The target is a beta-lactamase-related domain-containing protein from a Nitrospirota bacterium.

Target sequence: MKHKLKGNYEREREVWLDGERLDPKPSQKYHNHSPDGFNWGYLGSGCAQLALAIMLKLTGEAVGYQMFKEKVIAGLPQGESFEIEFEL

Starting binder sequence: SRIVQFFMDFAAAYLRAVKSLPGPEGREKKRELLEEYLRKGGKLYDEIKKDPDVTPVQKDDAREVLLWNARKMLELIAQ

In silico complex, binder last:
Amino acid sequence: MKHKLKGNYEREREVWLDGERLDPKPSQKYHNHSPDGFNWGYLGSGCAQLALAIMLKLTGEAVGYQMFKEKVIAGLPQGESFEIEFEL
Amino acid sequence: SRIVQFFMDFAAAYLRAVKSLPGPEGREKKRELLEEYLRKGGKLYDEIKKDPDVTPVQKDDAREVLLWNARKMLELIAQ
């Protein structure tokens, strides 16, 4: 199933998954990689946090989020807004 | 964080310079830019490691930004 992911770097790195704002807090409660929230375009803590949030939201489980970080999140445009489609 | 953004801006300047050079003909210049990037980036990283107001997470993130962009420059050199 295809999903849509949108990041607005200039709006405090706000992320939208399938048209809904993705809240960092539930994933931070699960495992707080990044107190400052989401980031993308490299292999840092905000990238791990974003990948975890997406996997928890879409699957209800954390399984595979480090791989998702490496394959999808790290490749997003560093320091820039984006809009992509992806499949798990 | 301001720390991560600072290192992203630093890396972006070098990445733009590397991308502006012609492919095989510019390879030596690309290597010189990468070496300068690593030298200056390493010094900047050493400064944040000494700063008691920078958290361990921020230090790790700065290092990861430096390394990620170094890897990108290496890929461009290899083309």

Every structure and outcome here is a computed prediction rather than a measurement.

## Design 1: position 69

Problem: Is predicted binding weaker or stronger with N to Y at binder position 69?

Solution: Much weaker. N69, on the binder's third helix, hydrogen bonds to the target's Q78. With tyrosine, the binder has no reliable placement on the target. The large ring may not fit where a small amide does.

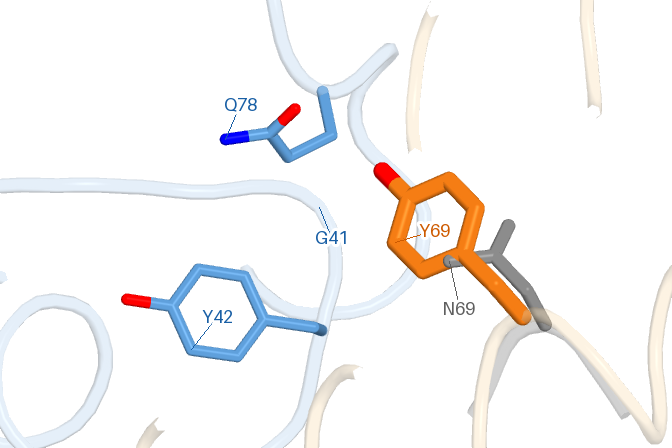
N to Y at position 69, with the old side chain in gray, the new one in orange and target residues G41, Y42 and Q78 in blue. Only one of the repeated predictions is pictured each time, with dashes for its possible hydrogen bonds; only those that persist from model to model count as bonds in the text.

## Design 2: position 61

Problem: Evaluate D to N at position 61: is the expected result a better binder, a worse one or an equivalent?

Solution: A worse binder. D61, also on helix 3, rests against the target's Y42 and hydrogen bonds to the backbone and side chain of its S45. Asparagine stays against Y42 and hydrogen bonds to it, but loses the bonds to S45. The target's S45 lies in a helix and probably prefers a charged acceptor to a neutral amide.

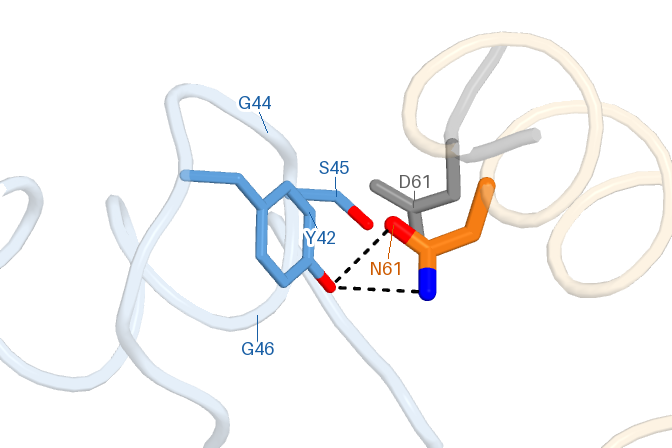
D to N at position 61, with target residues Y42, G44, S45 and G46.

## Design 3: position 51

Problem: True or false: compared with the parent sequence, the best so far, D to N at position 51 changes predicted binding very little.

Solution: True. This position lies in a binder loop, where neither residue keeps up any contact with the target. The starting sequence remains the parent.

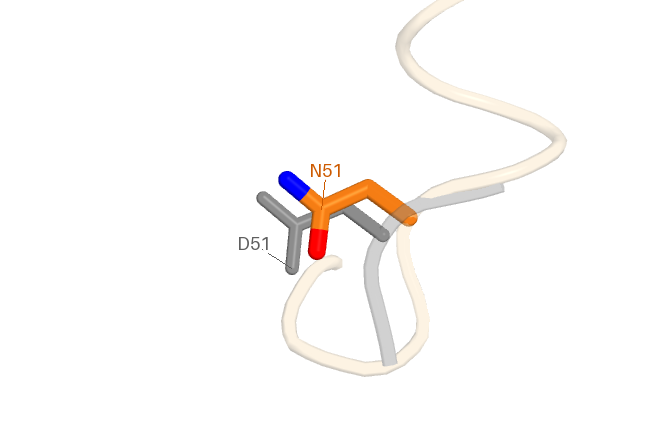
D to N at position 51, with no target residue close enough to show.

## Design 4: position 61

Problem: Is D to S at position 61 a predicted improvement over the parent sequence?

Solution: No, it's a step backward. Serine only grazes the target's S45, giving up aspartate's hydrogen bonds there and its packing against Y42. The binder's E64 picks up a bond to the S45 backbone, but its W68 loses contacts with the target's G41 backbone and A74. Like asparagine, serine lacks the charge, and it is shorter too.

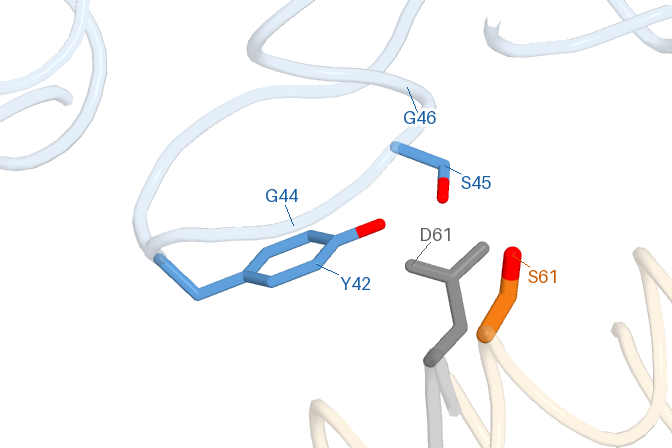
D to S at position 61, with target residues Y42, G44, S45 and G46.

## Design 5: position 8

Problem: Weaker or stronger in the prediction: the binder with M to A at position 8?

Solution: Far weaker. M8 reaches from helix 1 to lie against the target's Y42 and Q78. With alanine, the complex cannot be modelled with confidence. A methyl group probably leaves empty the space that methionine fills.

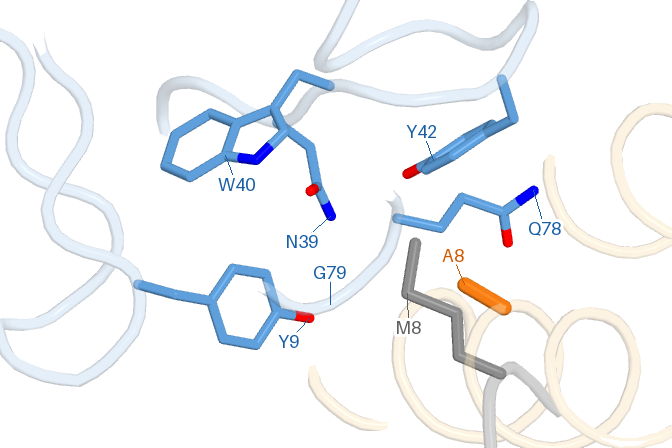
M to A at position 8, with target residues including Y9, Y42 and Q78.

## Design 6: position 57

Problem: Does V to T at position 57 give a better, worse or equivalent predicted binder?

Solution: A better one. V57, on helix 3, only brushes the target's H33 and S45. Threonine has a similar shape but carries a hydroxyl, and it hydrogen bonds to the H33 backbone while settling against S34 and P35 in the same target loop. The binder's D60 also gains hydrogen bonds to the target's S45, while D61 loses its bond to that side chain. The added polar contacts may explain the gain. This becomes the parent sequence.

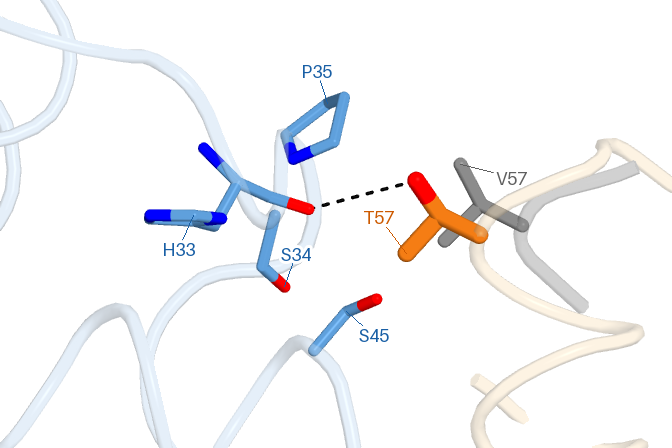
V to T at position 57, with target residues H33, S34, P35 and S45.

## Design 7: position 64

Problem: True or false: E to L at position 64 leaves predicted binding close to that of the parent sequence.

Solution: False; it deteriorates. E64, on helix 3, lies along the target's L43 and G44. Leucine leans on the target's Y42 instead, and the binder's T57 loses its hold on the H33 to P35 loop. The branched side chain may shift how the helix sits.

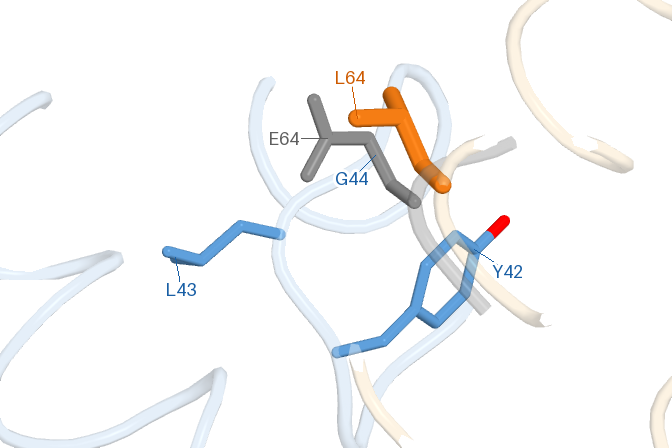
E to L at position 64, with target residues Y42, L43 and G44.

## Design 8: positions 5 and 69

Problem: Is Q to R at position 5, together with N to E at position 69, expected to improve on the parent sequence?

Solution: No, it's a large step backward. In the parent, Q5 on helix 1 hydrogen bonds to the target's Y9, and N69 to the target's Q78. With both neutral amides replaced by longer, charged side chains, no dependable binding position emerges. Either substitution, or both, could be responsible.

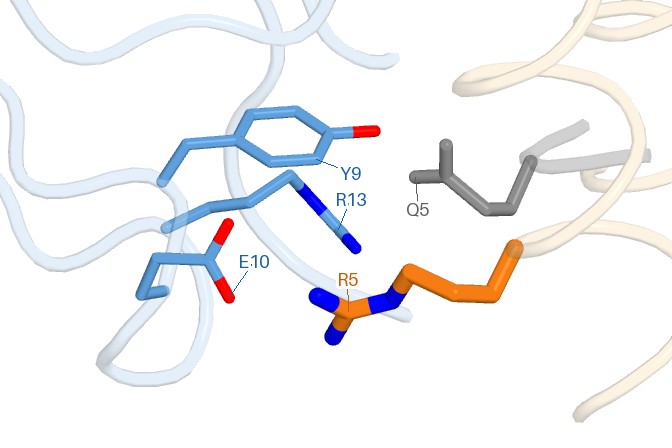
Q to R at position 5, with target residues Y9, E10 and R13.

## Design 9: positions 5 and 58

Problem: With Q to N at position 5 and Q to F at position 58, is modelled binding weaker or stronger?

Solution: Much weaker, and the binder's placement becomes uncertain. Asparagine may be too short to keep Q5's bond to the target's Y9. Phenylalanine may be a poor neighbor for the target's charged D36, which Q58 on helix 3 lightly touches. This design cannot separate those explanations.

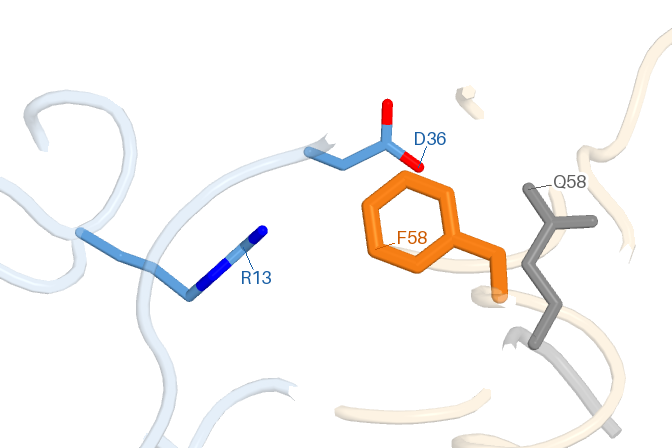
Q to F at position 58, with target residues R13 and D36.

## Design 10: position 65

Problem: Evaluate V to L at position 65: better, worse or equivalent as a predicted binder?

Solution: Better. Both residues pack against the target's Y42 from helix 3, but leucine reaches farther, and the contacts of helix 1 rearrange. The binder's Q5 adds a hydrogen bond to the target's R13, A12 meets the target's Q78, and R16 forms a salt bridge with the target's E80. Meanwhile, the binder's M8 eases off Y42 and Q78, and T57 loses its bond to the target's H33. Leucine seems to seat the binder more favorably overall, and it joins T57 in the parent sequence.

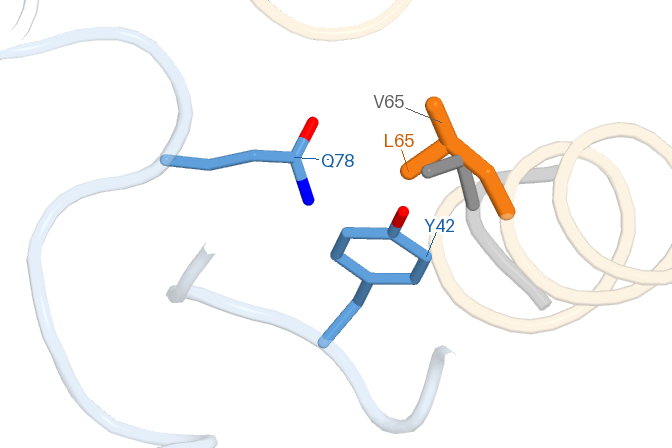
V to L at position 65, with target residues Y42 and Q78.

## Design 11: position 40

Problem: True or false: K to E at position 40 makes little difference to predicted binding.

Solution: True. This helix 2 position has no lasting contact with the target before or after the charge reversal. The binder's D61 loses its bond to the target's S45 side chain, apparently at little cost. The parent keeps K40.

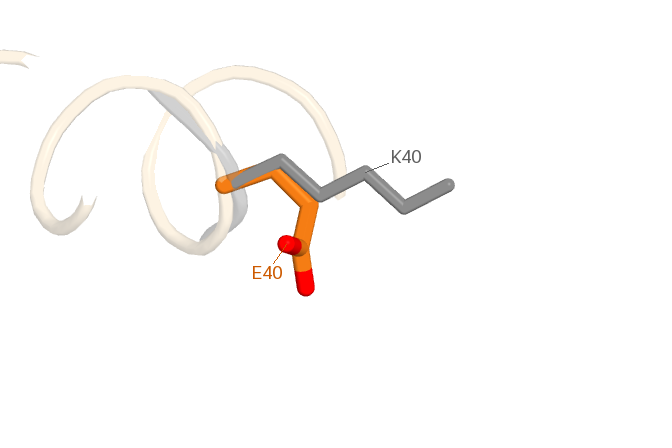
K to E at position 40, with no target residue close enough to show.

## Design 12: position 65

Problem: Does L to A at position 65 improve on the parent sequence in the prediction?

Solution: No, it falls far behind. Alanine still contacts the target's Y42, and the binder's M8 returns to that residue, so the contacts alone do not explain the drop. A plausible reason is that alanine covers much less of the aromatic ring.

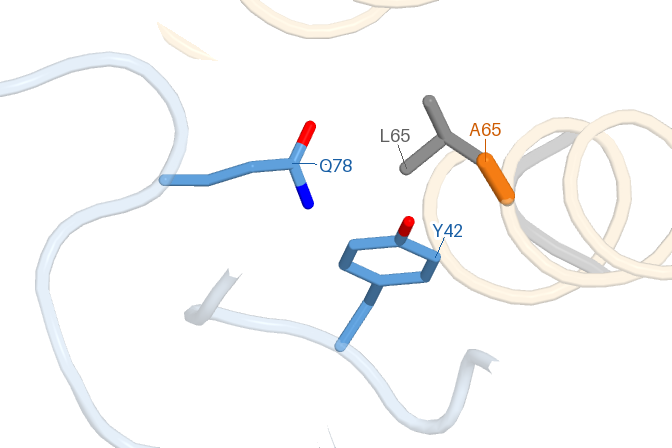
L to A at position 65, with target residues Y42 and Q78.

## Design 13: positions 6 and 57

Problem: Weaker or stronger, as computed: the binder with F to A at position 6 and T to V at position 57?

Solution: Stronger. Position 6, on helix 1, makes no steady contact with the target as either residue. T57 has already lost its hydrogen bond in this parent, and valine likewise just skims the target's H33 and S45, along with P35. Elsewhere, the binder's L15 gains packing against the target's Q78, and D61 loses its bond to the S45 side chain. The contacts offer no clear cause, and neither substitution can take the credit alone. Both enter the parent sequence.

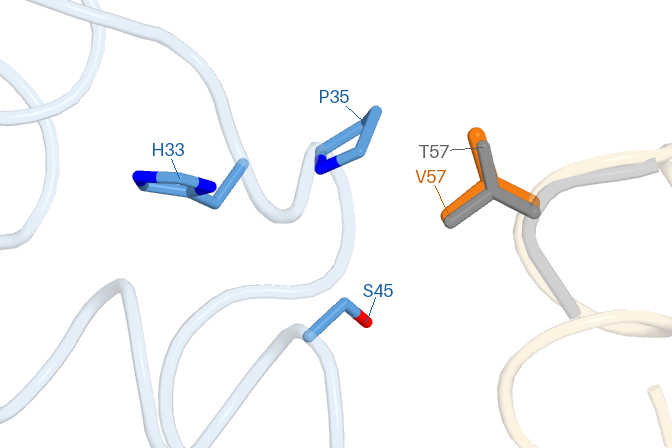
T to V at position 57, with target residues H33, P35 and S45.

## Design 14: position 65

Problem: Evaluate L to V at position 65: is the binder predicted to be better, worse or equivalent?

Solution: Worse. Valine still meets the target's Y42, and the binder's W68 gains contact with the target's A74, but L15 comes away from the target's Q78. Leucine has now outperformed valine in two sequence backgrounds, and alanine does poorly, suggesting that this site rewards a longer hydrophobic side chain.

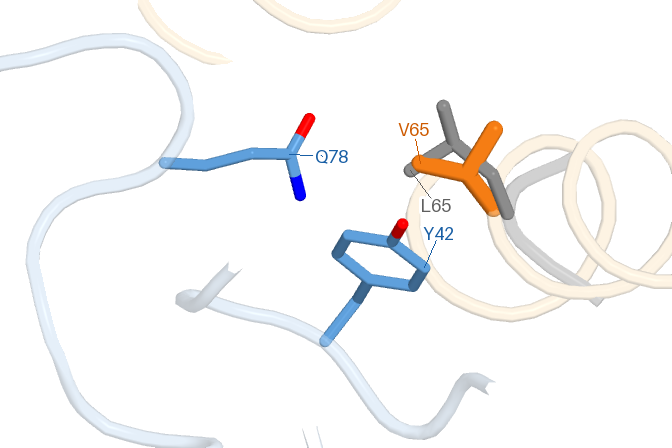
L to V at position 65, with target residues Y42 and Q78.

## Design 15: positions 8 and 57

Problem: True or false: M to Q at position 8 with V to F at position 57 hardly changes predicted binding.

Solution: False; it deteriorates. The parent's M8 sits loosely among the target's Y9, R13, N39 and Y42, and glutamine forms a hydrogen bond to N39. Phenylalanine turns valine's glancing contact with the target's P35 into packing. These new contacts do not explain the decline. The cost of burying a polar amide or fitting a bulky ring might, but neither is tested alone.

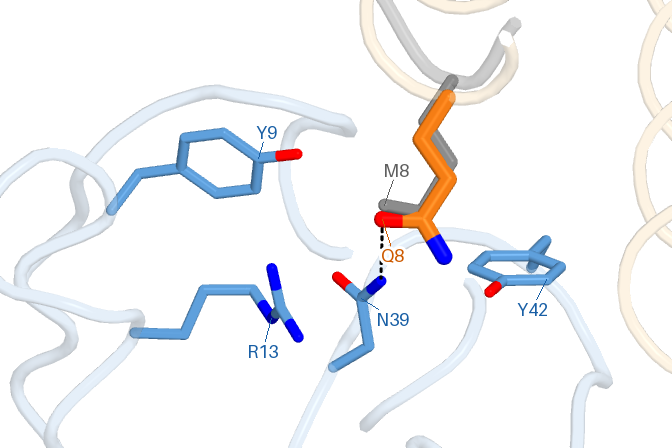
M to Q at position 8, with target residues Y9, R13, N39 and Y42.

## Design 16: positions 5 and 11

Problem: Is Q to L at position 5 with A to E at position 11 a predicted improvement over the parent sequence?

Solution: No, it's a major step backward, with no trustworthy model of the complex. Leucine cannot make Q5's hydrogen bonds to the target's Y9 and R13. Glutamate adds bulk and charge to helix 1 where A11 just reaches the target's Q78. Either could be at fault.

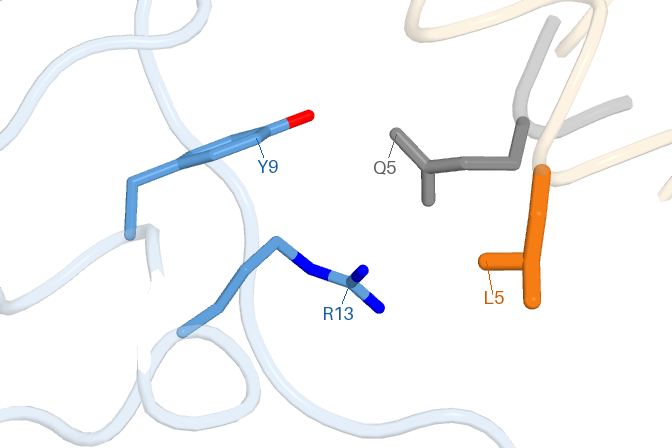
Q to L at position 5, with target residues Y9 and R13.

## What the predictions favor

The best sequence overall is design 13: SRIVQAFMDFAAAYLRAVKSLPGPEGREKKRELLEEYLRKGGKLYDEIKKDPDVTPVQKDDARELLLWNARKMLELIAQ

It differs from the start by F to A at position 6 and V to L at position 65, since position 57 has returned to valine. Its predicted binding is far better than the start's, and its interface is modelled with confidence.

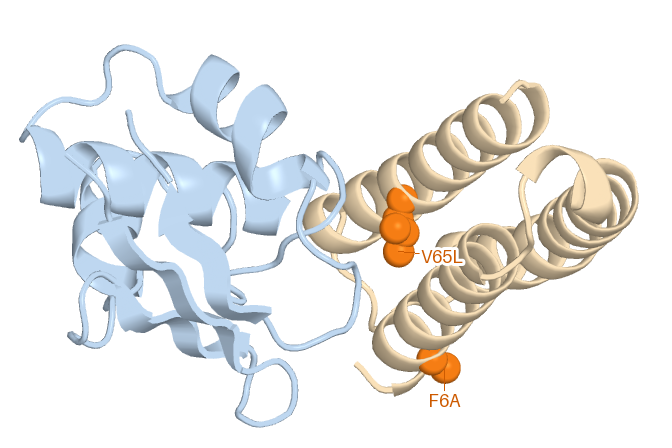
The final complex, with the target in pale blue, the binder in pale orange and the side chains that differ from the start as orange spheres.

The predictions favor a binder whose third helix covers the target's G41 to S45 stretch. Leucine at position 65 suits the target's Y42 better than valine or alanine. Aspartate at 61, hydrogen bonded to Y42 and the S45 backbone, beats asparagine and serine. Glutamate at 64, against the target's L43, beats leucine. The binder's W68 lies across G41, Y42 and L43, though no substitution tests it.

Around this patch, the favored design uses amides for hydrogen bonds: Q5 to the target's Y9 and R13, Q58 to its D36, and N69 to its Q78. Every design that replaces Q5 fares far worse, although always with a second substitution present. On helix 1, A12 and L15 pack against the target's Q78, and R16 pairs with its E80.

The predictions argue against shrinking positions 8 or 65 to alanine, removing the charge at 61, or putting tyrosine at 69. Threonine at 57 helps in a background where it bonds to the target's H33 backbone, but the best design does without it. The substitutions tried at 40 and 51, away from the target, make little difference.